# Designing a minibinder against Cas2

A tyrosine lies among isoleucines, valines and leucines on the beta sheet we are looking at today. The sheet belongs to our target, the CRISPR-associated endoribonuclease Cas2 from Haloferacaceae, and we approach it with a 69-residue helical minibinder. Every structure and binding outcome here comes from a predictive model, and nothing has been measured at the bench.

Here is the target: MVHLIVIYDAKAERTRHYRTYLRRHLTHLQQSVFEGDVTAGTADEIRETMDGLVSESAYDAAVVYEVSSQSYLKREAYGDDPADDKHIL

And here is the starting binder: SRRREFLRLSIEAMRLILIVRGGLSEEEVSEAMGRIEAVAEEVAAEESFSDAIEYGFDLALEFVREKRQ

Backbone model:
């Protein structure tokens, strides 16, 4: 089992796609935030599905955090990283 | 802004993790969140929003570990 925290930022008309998928595997905490314990295989499926959903929209973005047994946070972002300010000119 | 709204959402997730995973009381959560938010705001101002979120989650998980000991 791995602990995932999934946060997405999507156009309002697209949020149902994320919610209907993620609630199959994770617990809805608040707004666009889901978390839960899943198998490593389900975690891979979630990451691939988030990549696919985000790719359908130029606006949508998602971040998946995986909490290791050693309490290290592993971060993967999909789409334009909503926390990214590295390209401000 | 999108970045500040994402930080706000992430901070709310940290709070809920303290409750759900850590079992912290309302008072313990309030104290922990005060520390977490202060660190996140400092890091966001000095480094980046992405780093602020990461440090915030790391700190929240540290509170969970300390509570469970």
């Amino acid at each position: 089992m791995v602990h995932l925290i999934v946060i997405y930022d999507a156009k309002a008309e697209r949020t149902r796609h994320y919610r209907t998928y993620l609630r199959r595997h994770l617990t809805h905490l608040q707004q666009s935030v889901f978390e839960g314990d899943v198998t490593a295989g389900t975690a891979d499926e979630i990451r691939e599905t988030m990549d696919g959903l985000v790719s359908e929209s130029a606006y949508d973005a998602a971040v998946v955090y995986e909490v290791s047994s050693q309490s290290y946070l592993k971060r993967e972002a999909y789409g334009d990283d909503p926390a990214d300010d590295k390209h401000i000119l | 802004s999108r970045r500040r709204e994402f930080l706000r959402l992430s901070i709310e997730a940290m709070r809920l993790i303290l409750i759900v995973r850590g079992g912290l009381s309302e008072e313990e959560v309030s104290e922990a969140m005060g520390r977490i938010e202060a660190v996140a705001e400092e890091v966001a101002a000095e480094e980046s929003f992405s780093d602020a979120i990461e440090y915030g989650f790391d700190l929240a998980l540290e509170f969970v570990r300390e509570k469970r000991q």

That tyrosine is target Tyr65. The binder's helix 3 lies over it, while helix 1 runs from target Asp9 across Ile7 and Val33 toward Glu35. Each trial makes substitutions in the best binder so far, which we call the template, and is judged against it.

## Trial 1: L16R+I17L

We begin in helix 1, where binder Leu16 rests on target Leu29 and Gln30, and binder Ile17 on target Ile5. It seems that L16R+I17L is favorable to predicted binding, and it becomes the template.

Leu17 keeps the Ile5 contact. Arg16 still lies against Leu29 and forms a salt bridge with target Glu35, while binder Arg21 loses its bridges to target Glu35 and Asp37. Arginine's greasy stem and charged tip may suit this border between hydrophobic and acidic surface, though we cannot separate the two substitutions.

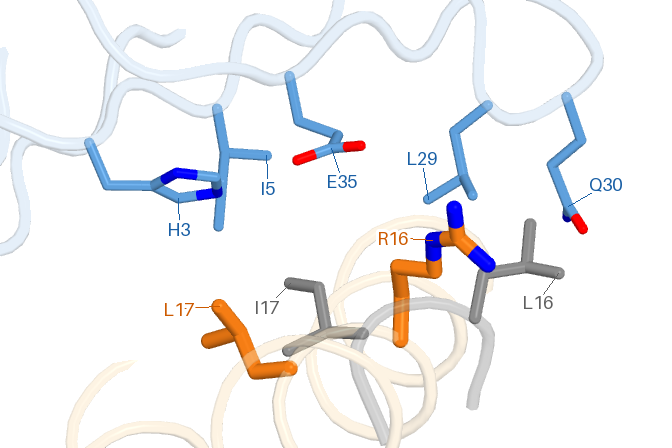
L16R+I17L near target Ile5, Leu29, Gln30 and Glu35, with old side chains gray, new ones orange and target residues blue. Only one of the repeated predictions is pictured each time, with dashes for its possible hydrogen bonds; a bond that most other predictions lack is treated as absent in the text.

## Trial 2: R21V+L61V

Binder Arg21 now only grazes target His3, Val67 and Ser68, and binder Leu61, in helix 3, touches target Ser71. For R21V+L61V, predicted affinity falls, so we keep the template.

Val21 meets His3 and Val61 shifts to target Leu73, but binder Arg65 loses its hydrogen bond to the Ser71 backbone. Valine is short and a poor helix former, which could matter at either position.

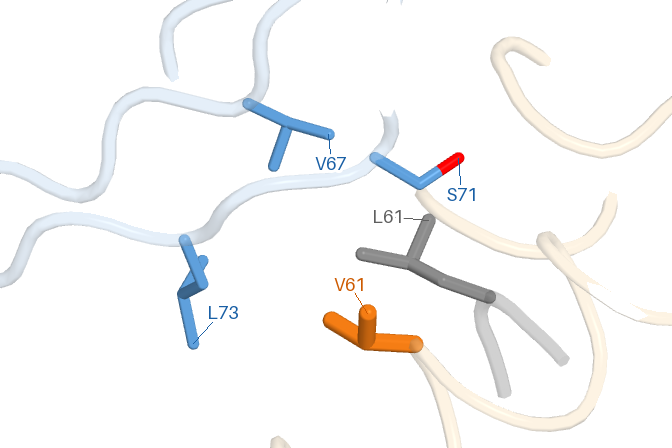
L61V with target Val67, Ser71 and Leu73.

## Trial 3: A13R

Binder Ala13, midway along helix 1, sits against target Ile5. The A13R variant is predicted to bind far less tightly than the template.

The model cannot place it with confidence, so we have no new contacts to read. Probably a long, charged side chain has no room where a methyl group faces the hydrophobic sheet.

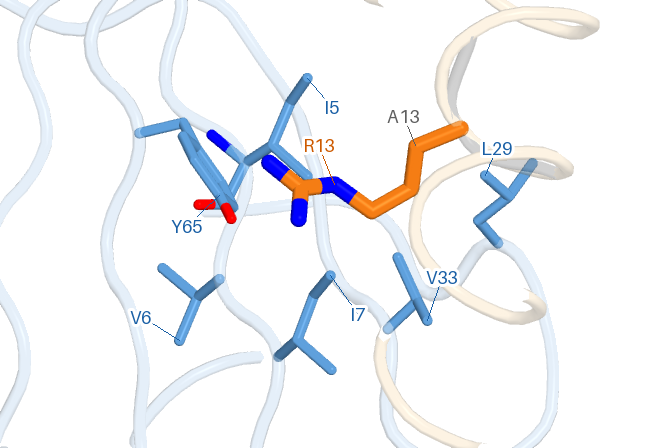
A13R laid onto the earlier design's pose, with target Ile5, Ile7, Leu29 and Val33.

## Trial 4: F6L+R16E+F57I

Binder Phe6 nestles among target Ile7, Tyr8, Asp9, Val63 and Pro82. Binder Arg16 touches target Leu29 and pairs with Glu35, and binder Phe57 covers target Ile5, Tyr65 and Leu73. Consider F6L+R16E+F57I, which greatly worsens predicted binding.

No reliable complex emerges. Two rings are gone and an acid replaces the partner of Glu35, so lost packing and charge repulsion are both candidates.

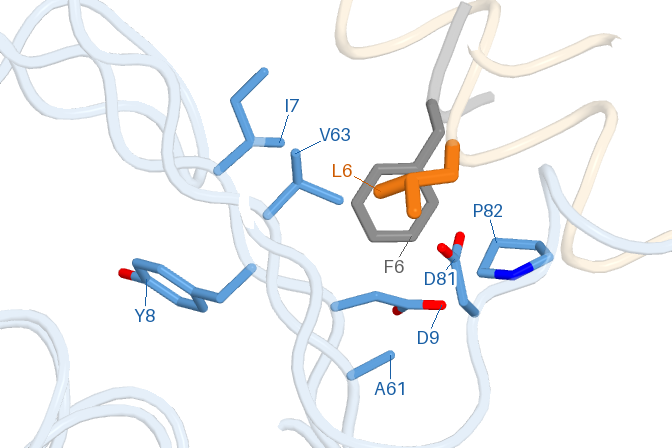
F6L with target Ile7, Asp9, Val63 and Pro82.

## Trial 5: F6V+R21I

We return to binder Phe6, against target Ile7, Val63 and Pro82, and to binder Arg21, which skims target His3. It seems that F6V+R21I is highly unfavorable to predicted binding.

The binder's placement becomes uncertain. Valine may be too small to fill the ring's space, although Ile21 could also contribute.

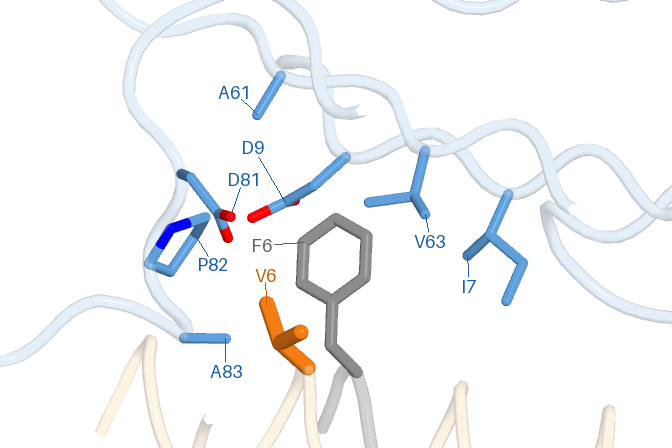
F6V with target Ile7, Val63 and Pro82.

## Trial 6: L9E+I53L+D58S

In helix 1, binder Leu9 touches target Ile7, Gln31 and Val33. In helix 3, binder Ile53 leans on target Tyr65, and binder Asp58 has no lasting partner. For L9E+I53L+D58S, predicted affinity rises sharply, and this is our new template.

Glu9 stays against Gln31 and Val33, hydrogen bonds to the backbone of target Ser32, and makes a backbone hydrogen bond with target Gln30. A carboxylate can accept hydrogen bonds from this loop, as leucine's side chain cannot. Leu53 and Ser58 hardly reach the target, so Glu9 is the likeliest contributor, though it is not isolated. Meanwhile binder Arg16 gives up target Glu35, and in this template binder Arg21 again pairs with target Glu35 and Asp37.

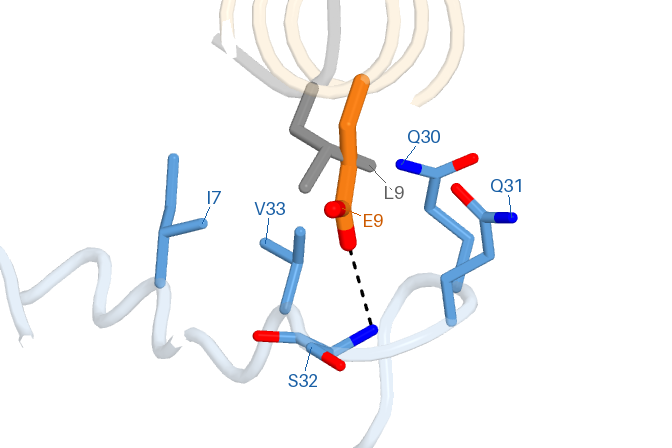
L9E with target Gln30, Gln31, Ser32 and Val33.

## Trial 7: R2Y+E54W+L61F

Binder Arg2, at the start of helix 1, forms a salt bridge with target Asp9 and hydrogen bonds to the backbone of target Tyr59. Binder Glu54 lies on target Leu73 and Arg75, and binder Leu61 on target Val67. The R2Y+E54W+L61F variant is expected to bind much less tightly.

The model finds no convincing arrangement. Tyrosine cannot replace the salt bridge, and three new rings may crowd the interface.

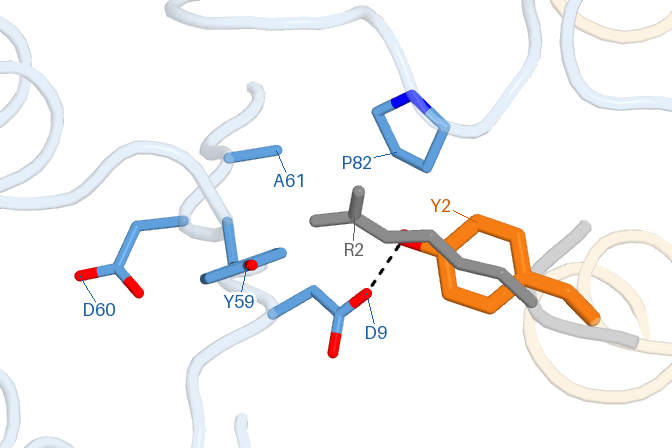
R2Y with target Asp9, Tyr59 and Asp60.

## Trial 8: R2F+F6M+L53F

Binder Arg2 holds target Asp9 and Tyr59, binder Phe6 covers target Ile7, Val63 and Pro82, and binder Leu53 brushes target Tyr65 and Ala83. Consider R2F+F6M+L53F, which severely worsens modelled binding.

We get no trustworthy structure. Losing both the charge at position 2 and the ring at position 6 may undo this end of helix 1, but Phe53 remains a suspect.

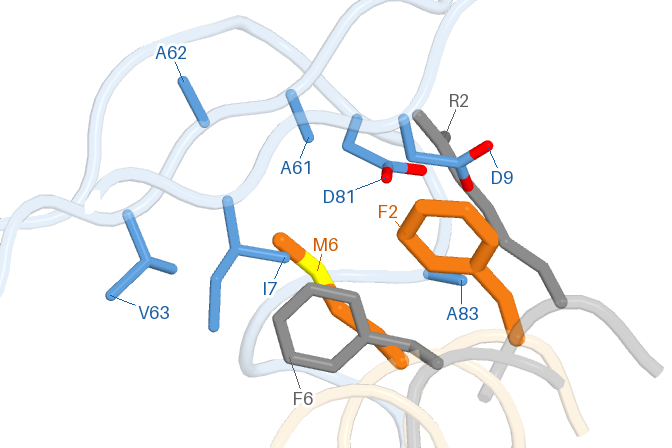
R2F+F6M with target Ile7, Asp9 and Val63.

## Trial 9: R21W

Binder Arg21 hydrogen bonds to target His3 and forms salt bridges with target Glu35 and Asp37. It seems that R21W is strongly unfavorable to predicted binding.

The complex is no longer confidently modelled. With only one substitution, the inference is cleaner: a bulky, neutral ring probably suits this acidic patch much less than a flexible cation does.

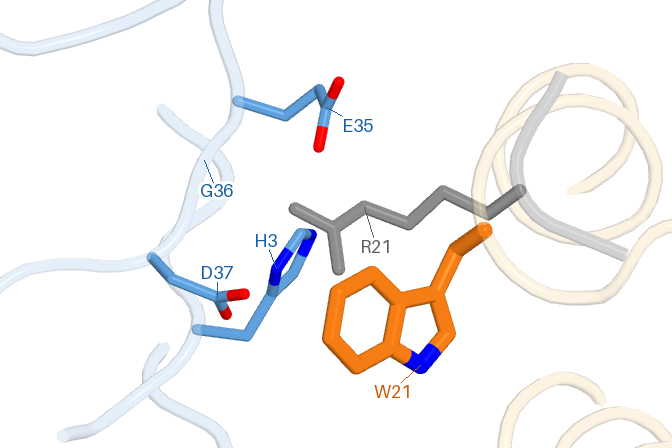
R21W with target His3, Glu35 and Asp37.

## Trial 10: A13E+F49L

Binder Ala13 now touches target Val33, and binder Phe49, early in helix 3, touches target Ala83. For A13E+F49L, computed affinity falls steeply.

The binder finds no settled position. As with Arg13, a larger, charged side chain against the sheet is a plausible cause, though Leu49 may add to it.

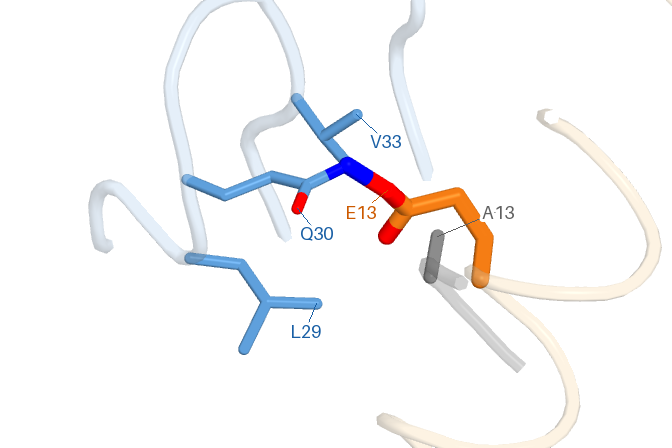
A13E with target Leu29, Gln30 and Val33.

## Trial 11: R3E+E9L

Binder Arg3 lies along target Pro82 and Ala83 and pairs with Asp85, while binder Glu9 hydrogen bonds with the target's Gln30 to Ser32 stretch. The R3E+E9L variant is predicted to bind far less tightly.

Glu3 loses the salt bridge and only skims Pro82. Leu9 returns to target Ile7 and Gln31 without the hydrogen bonds. This supports a role for Glu9, but placing an acid near Asp85 could be costly too.

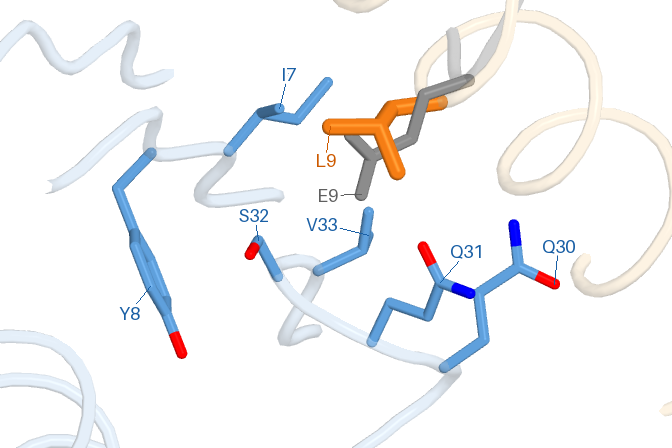
E9L with target Ile7, Gln30, Gln31 and Ser32.

## Trial 12: L61R

Binder Leu61, late in helix 3, rests on target Val67. Consider L61R, which greatly worsens predicted binding.

The model offers no dependable complex. Arginine may bring a charge into hydrophobic surroundings or disturb the binder's own packing, and the contacts cannot tell us which.

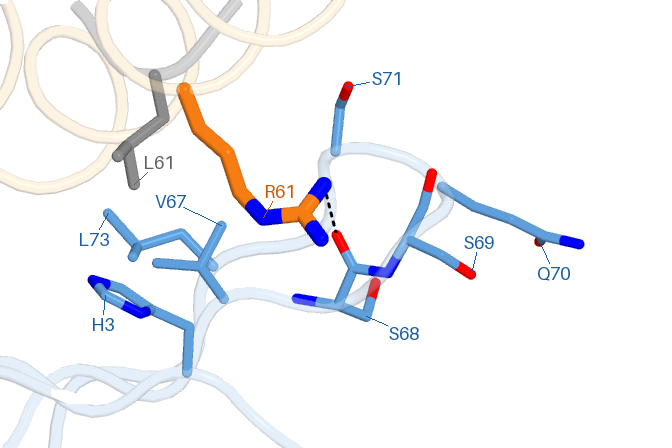
L61R with target Val67, Ser71 and Leu73.

## Trial 13: F6H+R65T

Binder Phe6 sits on target Ile7, Val63 and Pro82, and binder Arg65 hydrogen bonds to target Ser71. It seems that F6H+R65T is very unfavorable to predicted binding.

His6 retains only Pro82, and Thr65 touches Ser71 without the hydrogen bond. A smaller, polar ring probably fills the hydrophobic hollow poorly. Leucine, valine and methionine also fare badly here, though always alongside other substitutions.

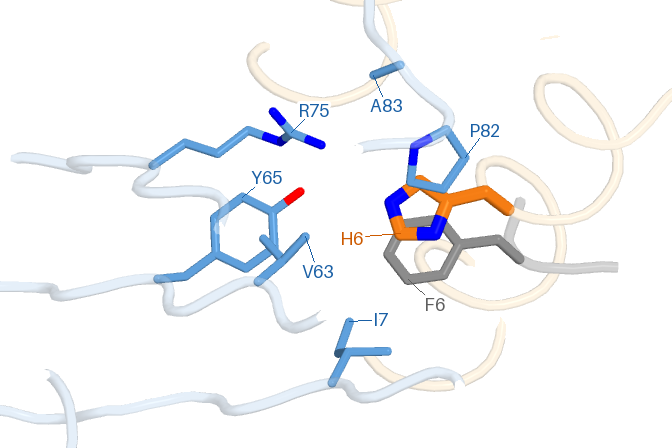
F6H with target Ile7, Val63 and Pro82.

## Trial 14: L17M+E54L

Binder Leu17 spans target Ile5, Leu29 and Glu35, and binder Glu54 lies against target Leu73 and Arg75. For L17M+E54L, predicted affinity drops a long way.

Met17 keeps only Ile5. Leu54 stays on Leu73 and trades Arg75 for target Tyr65. The added hydrophobic contact may not make up for narrower packing at position 17 and the loss of an acid near Arg75.

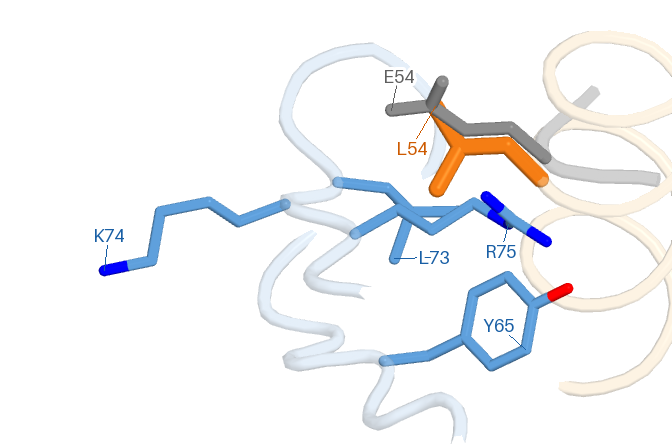
E54L with target Tyr65, Leu73 and Arg75.

## Trial 15: F49L+F57Y

In helix 3, binder Phe49 touches target Ala83, and binder Phe57 covers target Ile5, Ile7, Tyr65 and Leu73. The F49L+F57Y variant is expected to bind far less tightly.

Its position on the target is unresolved. Tyr57 might bury a hydroxyl without a partner, but F49L also appears in trial 10 and could account for both results.

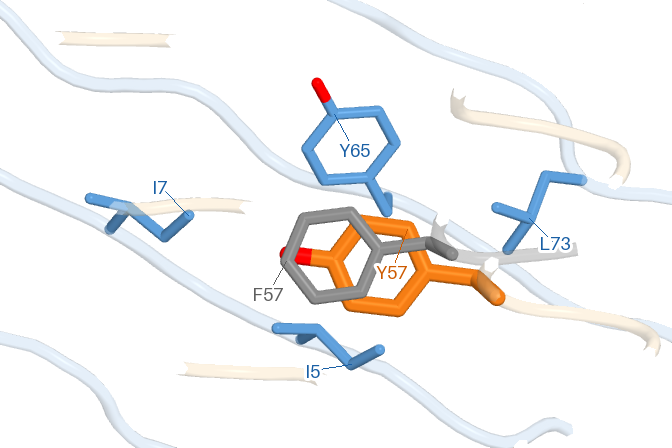
F57Y with target Ile5, Ile7, Tyr65 and Leu73.

## Trial 16: R2K+L17M

Binder Arg2 engages target Asp9 and Tyr59, while binder Leu17 touches target Ile5, Leu29 and Glu35. Consider R2K+L17M, which worsens computed binding by a wide margin.

Lys2 preserves the Asp9 salt bridge but loses Tyr59, and Met17 again reaches only Ile5. Arginine's branched head may serve both partners better than a lone amine, although Met17 is shared with trial 14 and may be responsible.

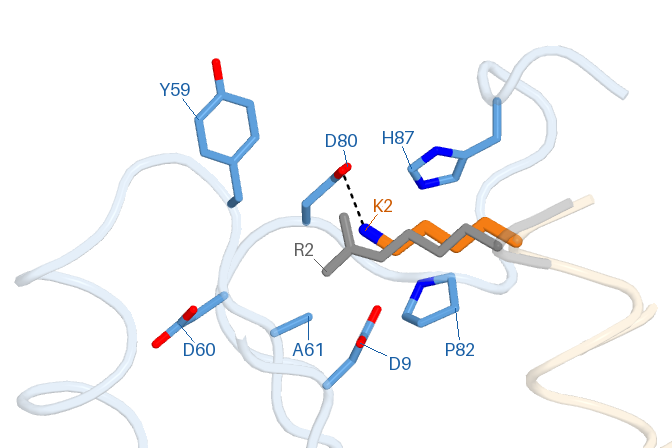
R2K with target Asp9, Tyr59 and Asp60.

## Trial 17: R3K+L7R+A13G

Binder Arg3 touches target Pro82 and Ala83 and pairs with Asp85. Binder Leu7 has no consistent target contact, and binder Ala13 meets target Val33. It seems that R3K+L7R+A13G is deeply unfavorable to predicted binding.

The model cannot dock it convincingly. Glycine removes a packing methyl and tends to loosen helices, but either of the other substitutions could matter.

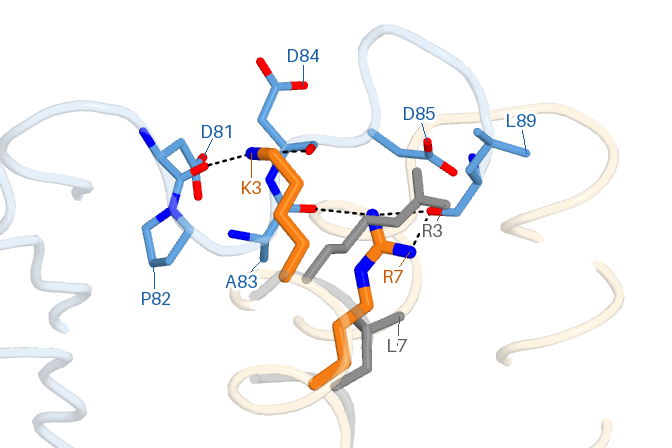
R3K+L7R with target Pro82, Ala83 and Asp85.

## Trial 18: F57M

Binder Phe57 lies across target Ile5, Ile7, Tyr65 and Leu73. For F57M, predicted affinity rises substantially, and we carry it forward.

Met57 keeps just Tyr65 and Leu73. Binder Ser58 gains Leu73, while binder Glu54 loses it, binder Ser50 leaves target Arg75, and binder Leu61 leaves target Val67. The contacts alone do not explain the gain. Perhaps flexible methionine settles against Tyr65 more easily than a rigid ring or a branched isoleucine.

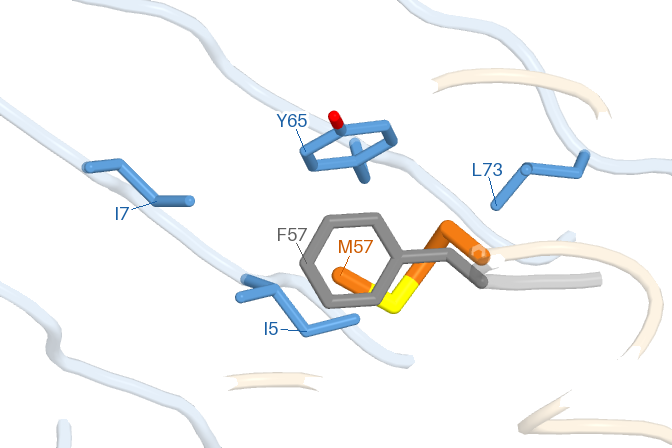
F57M with target Ile5, Ile7, Tyr65 and Leu73.

## What this target wants

Our best design carries L9E+L16R+I17L+I53L+F57M+D58S. Its interface is confidently modelled, and it is predicted to bind far better than the starting binder.

Here is its sequence: SRRREFLRESIEAMRRLLIVRGGLSEEEVSEAMGRIEAVAEEVAAEESFSDALEYGMSLALEFVREKRQ

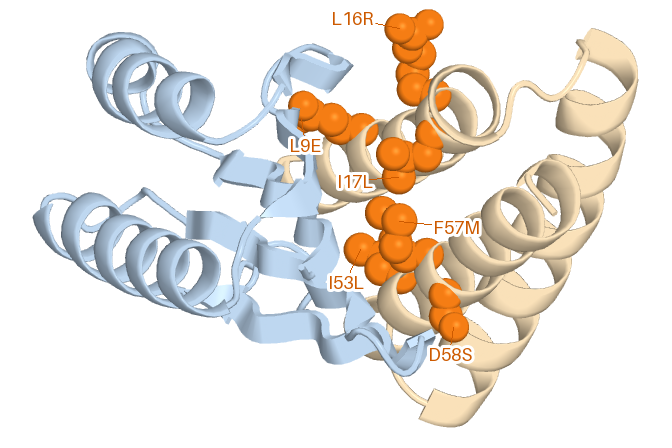
The final complex, with the target pale blue, the binder pale orange and side chains that differ from the start as orange spheres.

The predictions favor a hydrophobic middle with polar contacts at its edges. On binder helix 1, they favor Phe6 against target Ile7, Val63 and Pro82, a small Ala13 over target Val33, and Leu17 across target Ile5 and Leu29, with binder Arg16 alongside. At the edges, they favor binder Arg2 for target Asp9 and Tyr59, binder Arg3 for target Asp85, binder Arg21 for target Glu35 and Asp37, and binder Glu9 for the backbone around target Ser32.

On helix 3, they favor a flexible, hydrophobic Met57 against target Tyr65 and Leu73. Binder Phe49, Glu54 and Arg65 remain beside target Ala83, Arg75 and Ser71, respectively.

The clearest things to avoid, each tested alone, are arginine at binder position 13 or 61 and tryptophan at 21. More tentatively, since these come from combined substitutions, the predictions disfavor replacing binder Phe6, Leu17 or Phe49, or giving up the arginines that face the target's acidic loops.